Side-chain substitutions in a minibinder for shikimate kinase

The starting design is a 68-residue minibinder with four helices: MKSFFEIILEKFKGSKYFLSFMKKAYSFLMFGFGLTFNEQIDSLYKDFGSLLNKEEIRQFMKEFILRL

Its target is shikimate kinase from Cytophagia: MKNIYLIGMPSSGKSTLGKRLARELMYFFVDTDRMIIREEGRTIPEIFSQSGEVYFREAEARVLRSIRPGGSQVIATGGGMPCFHDNMAYIKATGVSIFLDVSPEAILARMQVHAQEYPADATDRPLYNPYDDELLGTLRQKYDDRIDIYRQADITITGDATVQAVLDRLGDWL

A model of the two together, with the target as the first chain:
């Protein structure tokens, strides 16, 4: 059965939605960053520090092409993966692609959500600037740089989509 | 030619202390831990201020997230 690729900005929910989608379809879930770590025997920071970005992009391309087409997999990709080495063309040729279109503002807010309590958790007082202008501007620029690649996906899901909404869209492609 | 990110990576290649910086920076960018961007920079500066000043940390973090 066709593989399903999730693409989009960092923190767009690819792993969370991908795992749930795989469970509902009885598919395997795959994360390409974890595949790279496994093949390299190194963490992502180690790869960047020891071998650099050009090497990392080559590792992304190699790992992507090691995935068997028709393997009934939901594949969460790194944010930059579709944008290098003709990877988007390969993704479209070998599976169904889903772009999780989350705005830069929403991505920033997700990056700033925490697992620990606010210092004033007994009162609802904001301690964060969810629109840190400097980081938001950086995220907007990268979103703008990548959007033309991401929109080549077979399916675009905007905002906080439910697993069922995604399954309904996938029915036409599977 | 080379970005600030690449210049810093080449400058500190193989450094044990810089690898620790890379790991903590990566964790902040991937998981957030309820910290604003400025708080993440401040935390890194406390531990790694001898390697990079706050502006260098800020610039490096901005370039790192874009590569992830």
């Amino acid at each position: 059965m066709k593989n399903i690729y999730l693409i989009g900005m960092p923190s767009s929910g690819k792993s969370t939605l991908g795992k749930r989608l795989a469970r509902e379809l009885m598919y395997f879930f795959v994360d390409t960053d974890r595949m790279i770590i496994r093949e390299e025997g190194r963490t992502i920071p180690e790869i960047f520090s020891q071998s650099g970005e050009v090497y990392f992009r080559e590792a992304e391309a190699r790992v992507l092409r090691s995935i068997r087409p028709g393997g009934s997999q939901v594949i969460a990709t790194g944010g930059g993966m579709p944008c290098f080495h003709d990877n988007m063309a390969y993704i479209k040729a070998t599976g169904v692609s889903i772009f999780l279109d989350v705005s830069p503002e929403a991505i920033l807010a997700r990056m700033q959500v925490h697992a620990q309590e606010y210092p004033a958790d007994a009162t609802d007082r904001p301690l964060y600037n969810p629109y840190d202008d400097e980081l938001l501007g950086t995220l907007r620029q990268k979103y703008d740089d990548r959007i033309d690649i991401y929109r080549q996906a077979d399916i675009t899901i905007t905002g906080d989509a439910t697993v069922q909404a995604v399954l309904d869209r996938l029915g036409d492609w599977l | 030619m080379k970005s600030f990110f690449e210049i810093i990576l080449e400058k500190f290649k193989g450094s044990k202390y810089f690898l620790s910086f890379m790991k903590k920076a990566y964790s902040f960018l991937m998981f957030g831990f309820g910290l604003t961007f400025n708080e993440q920079i401040d935390s890194l500066y406390k531990d790694f201020g001898s390697l990079l000043n706050k502006e260098e940390i800020r610039q490096f973090m901005k370039e790192f997230i874009l590569r992830l």

Structures and outcomes here are computed rather than measured, so read every effect on binding as a prediction.

Binder residues F5, L9 and F64 gather around target F48, while helix 2 lies along target I44, P45 and E46. Helix 4 forms salt bridges with target E134 and E53, and the binder's last residue, L68, reaches the backbone of target G79. Each round is compared with the working design, the best variant so far.

1. Problem: What does K62->R do in binder helix 4? Solution: Predicted affinity holds about level, and K62 stays. Both side chains rest against target E134 and T138 and form a salt bridge with E134, so either positive group seems to serve.

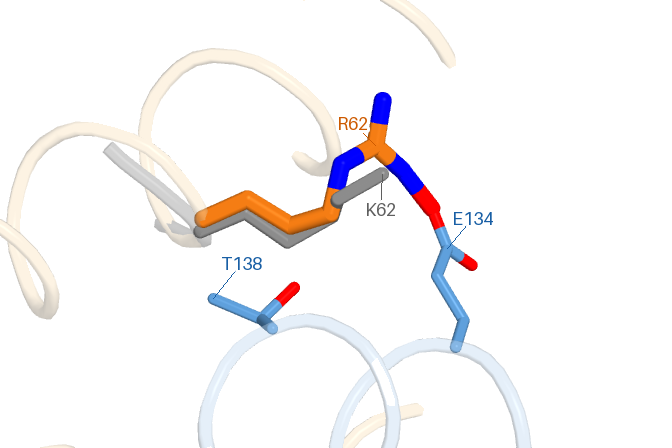
Binder K62->R is shown with target E134 and T138, with the old side chain gray, the new one orange and the target residues blue. Only one of the repeated predictions is pictured each time, with dashes for its possible hydrogen bonds; the text goes by what most predictions agree on, which may be fewer bonds.

2. Problem: How does K23->Y fare in binder helix 2? Solution: It scores alongside the working design and is not kept. Lysine touches target P45 and forms a salt bridge with target E46. Tyrosine keeps both neighbours and hydrogen-bonds to target T43 and E46, which may offset the lost charge pair.

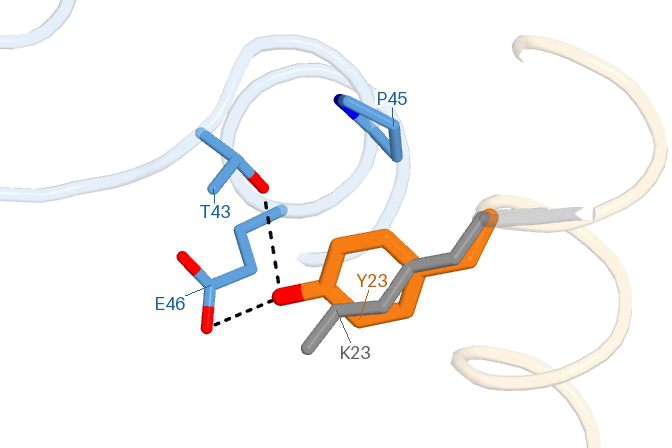
Binder K23->Y is shown with target T43, P45 and E46.

3. Problem: What happens when Y26->L in binder helix 2 joins G34->Q and L35->V in the following loop? Solution: The variant scores far below the working design and is dropped. Y26 originally lies against target I44 and P45, while G34 and L35 only graze target H114 and Y128, respectively. The variant cannot be placed reliably on the target. Losing the aromatic ring may matter, but the three effects cannot be separated.

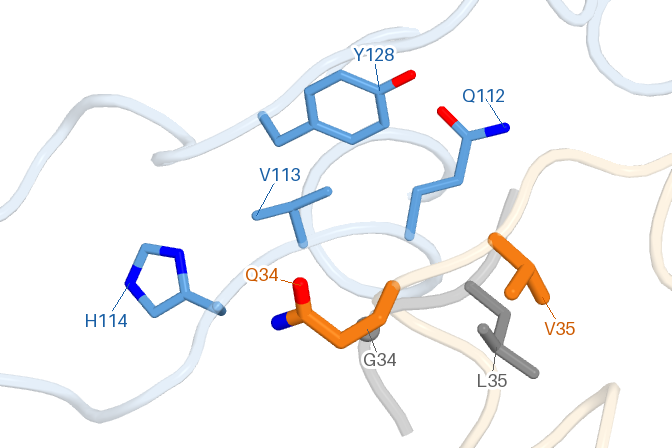
Binder G34->Q and L35->V appear with target Q112, V113, H114 and Y128.

4. Problem: What comes of F33->L and L35->P in the binder loop, together with R67->S in helix 4? Solution: Predicted affinity decreases sharply, and the set is discarded. The original loop residues merely brush the target, whereas R67 contacts target F48, pairs with target E53 and bonds through its backbone to target R57. Serine cannot supply that salt bridge, and proline restricts the backbone, but with no dependable model of the complex the cause stays open.

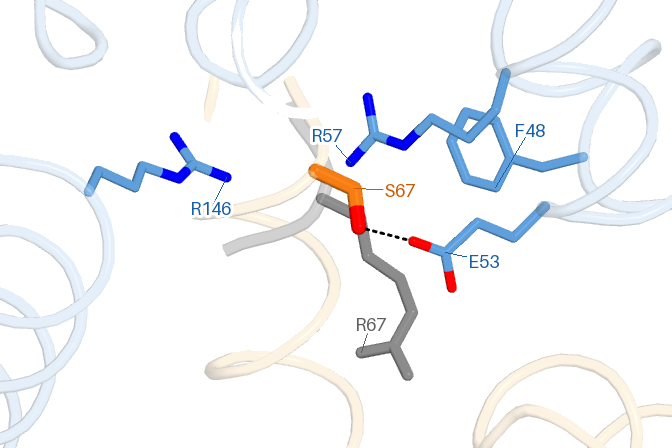
Binder R67->S appears with target F48, E53, R57 and R146.

5. Problem: How does the binder respond to F37->A in helix 3? Solution: The modelled interface deteriorates, so F37 remains. Its ring sits against target L135. With alanine the binder shifts, and position 37 meets target P130 and Y131 instead. Some new packing appears, but binder R67 and L68 lose their backbone hydrogen bonds to target R57 and G79, and R67 approaches the like-charged target K142. The ring probably helps hold the binder in position.

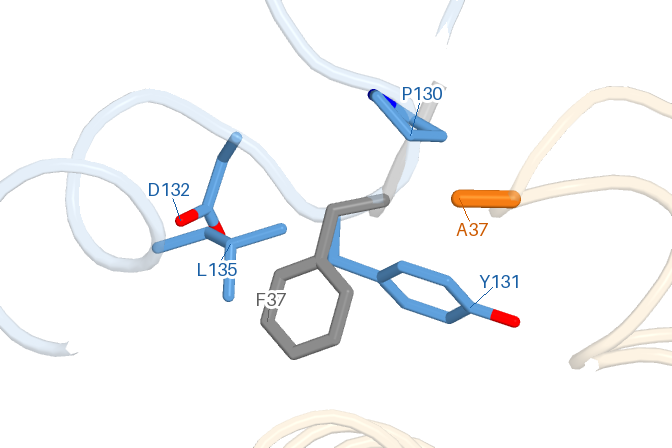
Binder F37->A is drawn with target P130, Y131, D132 and L135.

6. Problem: What is the effect of G32->R and G34->L in the binder loop plus E39->Y in helix 3? Solution: The combination underperforms badly in silico and is set aside. Of the original residues, G34 skims target H114 and the others have no lasting contact. No trustworthy bound arrangement emerges afterwards. The loop may need glycine's flexibility, though no substitution is tested alone.

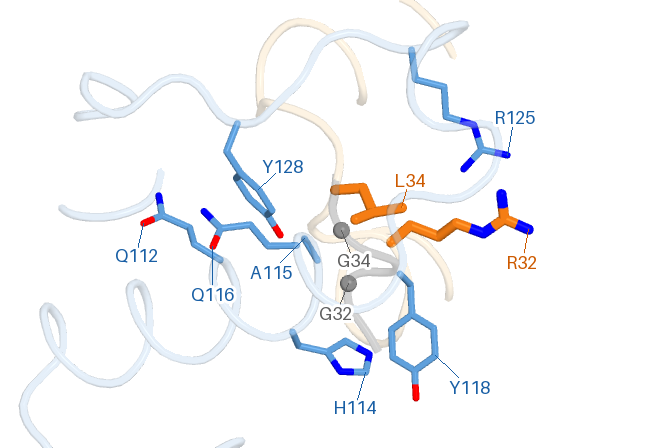
Binder G34->L and G32->R are drawn with target residues including H114, Y118, R125 and Y128.

7. Problem: What does the charge reversal E55->K do in binder helix 4? Solution: Predicted affinity is essentially unchanged, and the working design stands. Neither side chain steadily engages the target. A hydrogen bond appears between the backbone of binder I65 and target K142, without evident benefit.

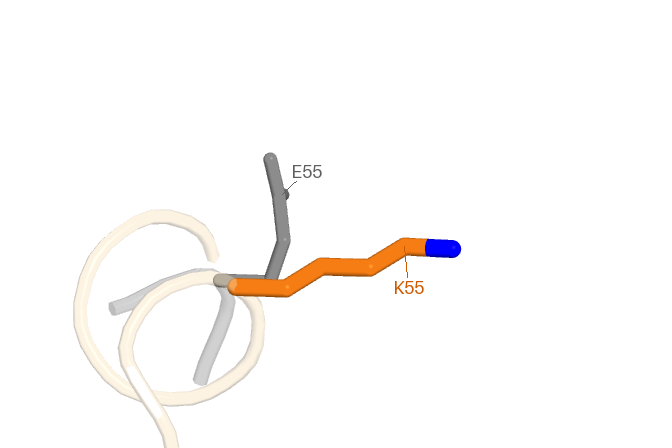
Binder E55->K is shown with no target residue near enough to draw.

8. Problem: How does L35->N fare in the binder loop? Solution: It scores about the same and is not carried forward. A glancing contact with target Y128 gives way to an equally faint one with target Q112, suggesting that leucine's hydrophobic bulk contributes little here.

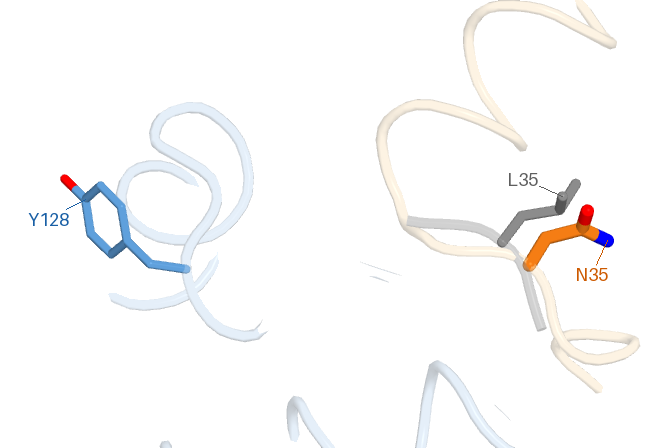
Binder L35->N appears with target Y128.

9. Problem: What follows from L29->F in binder helix 2? Solution: The variant roughly ties with the working design in silico and is not adopted. Leucine has no persistent target partner, while phenylalanine reaches target P10 and M111. Extra nonpolar contact does not automatically raise predicted affinity.

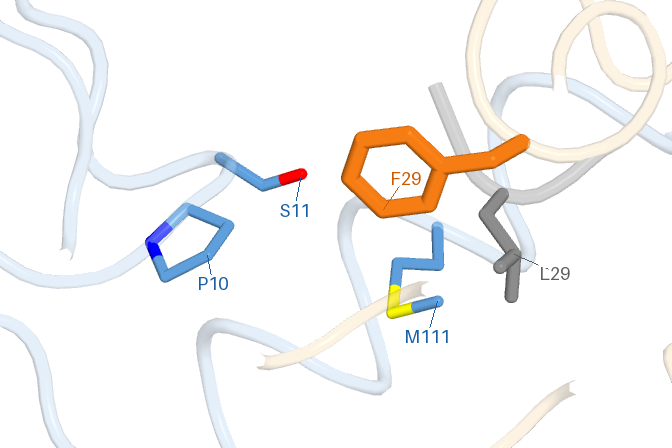
Binder L29->F appears with target P10, S11 and M111.

10. Problem: What does F33->N do in the binder loop? Solution: Predicted affinity increases greatly, and this variant becomes the working design. Phenylalanine only grazes target H114, and asparagine holds no steady contact, so the contacts do not explain the gain. One possibility is that a small polar residue suits this loop better than a poorly buried ring.

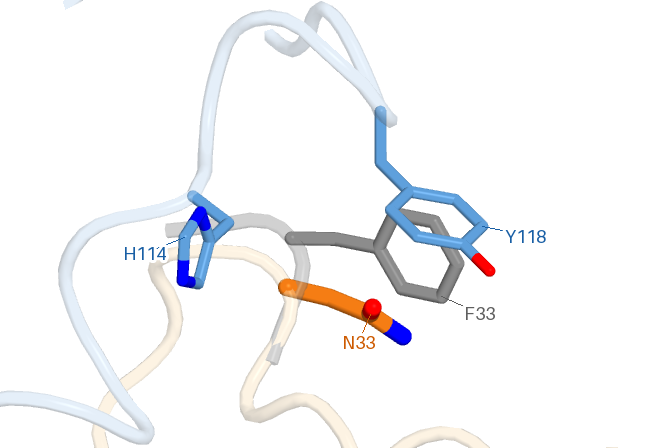
Binder F33->N is drawn with target H114 and Y118.

11. Problem: How does L68->M fare at the binder's C-terminus? Solution: It scores below the working design, which keeps L68. There, leucine's backbone hydrogen-bonds to that of target G80, whereas methionine's bonds to target G79. The branched side chain may seat the terminus better, though the switch of partner alone does not account for the decline.

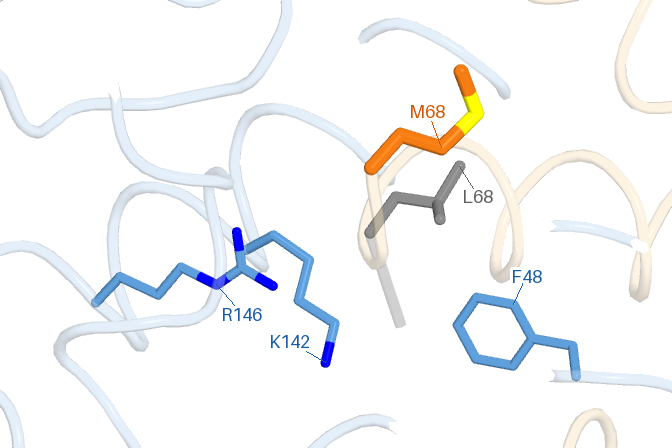
Binder L68->M is drawn with target F48, K142 and R146.

12. Problem: What happens with I7->K, L19->I and E55->K, in binder helices 1, 2 and 4? Solution: The trio outperforms the working design in silico, and all three are carried forward. Position 19 moves its contact from target E46 to Q50, and binder F18 now meets target S49. Positions 7 and 55 have no stable target contact before or after. Repacking along helix 2 is a plausible cause, and E55->K alone is neutral in round 7, but the credit belongs to the set.

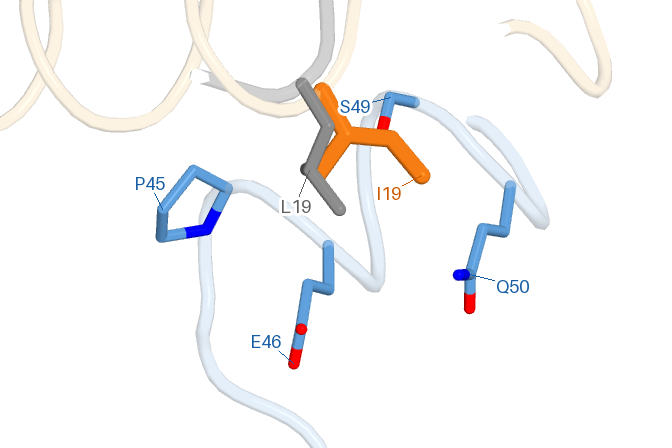
Binder L19->I is shown with target P45, E46, S49 and Q50.

13. Problem: What is the effect of M22->F in binder helix 2? Solution: The modelled interface deteriorates severely, and M22 is retained. Methionine lightly touches target P45, F48 and S49. Phenylalanine presses more firmly on them, but binder L9 and F64 lose their hold on target F48. The rigid ring appears to crowd out its neighbours.

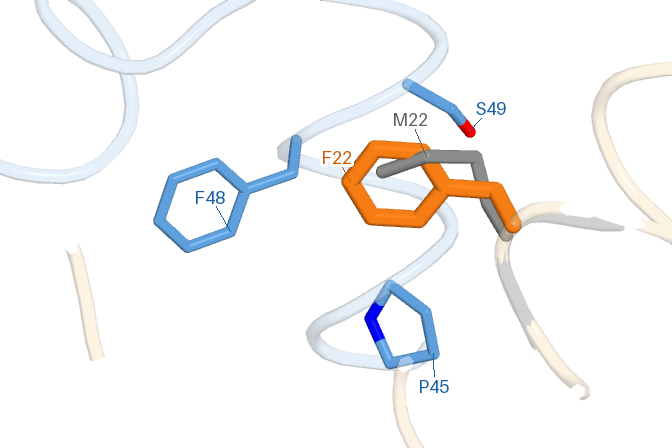
Binder M22->F is shown with target P45, F48 and S49.

14. Problem: How does the binder respond to F5->Y in helix 1? Solution: Predicted affinity decreases steeply, so F5 stays. Phenylalanine nestles against target F48, which tyrosine scarcely reaches. Binder L9 also loses that contact, while binder L68 gains it but gives up a backbone hydrogen bond to target R146. The added hydroxyl probably fits poorly in this hydrophobic cluster.

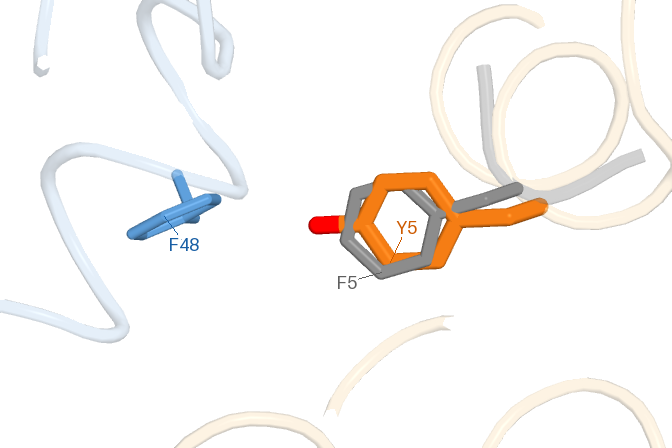
Binder F5->Y appears with target F48.

15. Problem: What comes of K13->N in the binder's first loop, Y26->M in helix 2 and F64->K in helix 4? Solution: The variant scores far below the working design and is dropped. Beforehand, K13 brushes target S49 and Q50, Y26 covers target I44 and P45, and F64 leans on target F48. The new placement is too uncertain to read. Removing aromatic rings from nonpolar patches and introducing a charge could both be costly, but no single substitution can be blamed.

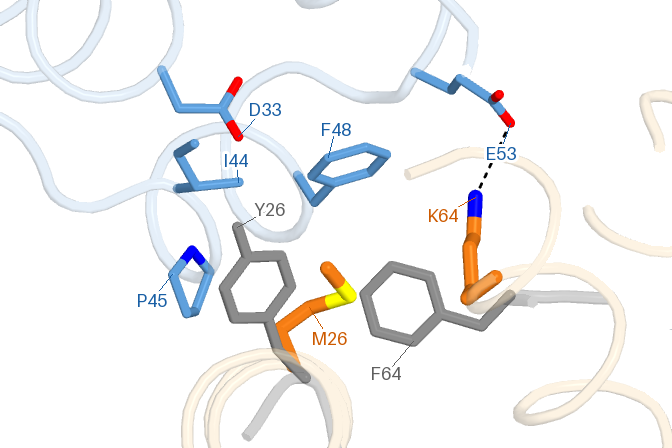
Binder Y26->M and F64->K appear with target D33, I44, P45, F48 and E53.

16. Problem: What does L29->A do in binder helix 2? Solution: It scores above the working design and is kept. Both residues only skim target M111, but the backbones of binder M30, G34 and R67 gain hydrogen bonds to target S11, M111 and R146, respectively. Since phenylalanine is neutral in round 9, bulk seems tolerable here, although a small side chain may let the backbone settle closer.

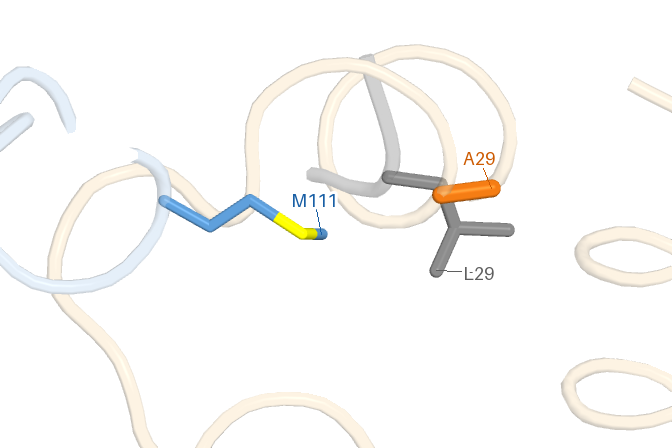
Binder L29->A is drawn with target M111.

The best design overall carries I7->K, L19->I, L29->A, F33->N and E55->K. It scores far above the start, and its interface is predicted with confidence.

Final sequence: MKSFFEKILEKFKGSKYFISFMKKAYSFAMFGNGLTFNEQIDSLYKDFGSLLNKKEIRQFMKEFILRL

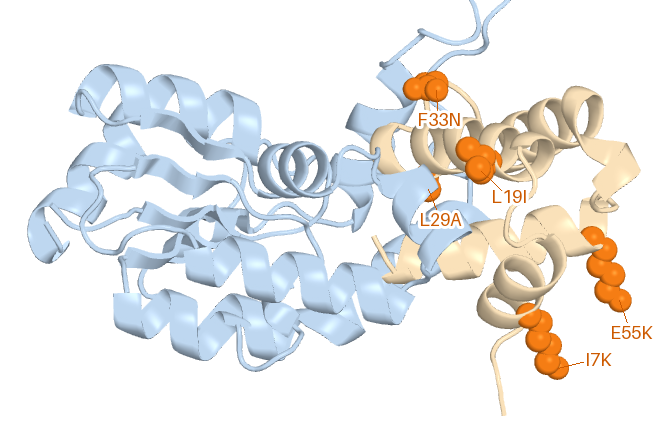
The whole final complex shows the target in pale blue and the binder in pale orange, with side chains that differ from the start as orange spheres.

What does this target want from a binder? The predictions favor a closely fitted hydrophobic cluster around target F48, supplied by binder F5, L9, F64 and L68, with flexible M22 beside it. Along helix 2, binder F18 and I19 meet target S49 and Q50, and aromatic Y26 covers target I44 and P45. Binder F37 provides a large ring against target L135.

Positive side chains complement the target's glutamates: binder K23 pairs with target E46, R67 with target E53, and R58 and K62 with target E134. Tyrosine at binder position 23 or arginine at 62 does about as well. The backbone of the binder's C-terminal end hydrogen-bonds to target R57, K142 and R146. At the edge of the interface, the predictions favor small alanine at binder position 29 and polar asparagine at 33.

They disfavor a hydroxyl on binder F5, phenylalanine at 22, alanine at 37 and methionine at 68. Replacing binder Y26, F64, R67 or the loop glycines G32 and G34 also looks risky, although that evidence comes only from combined substitutions.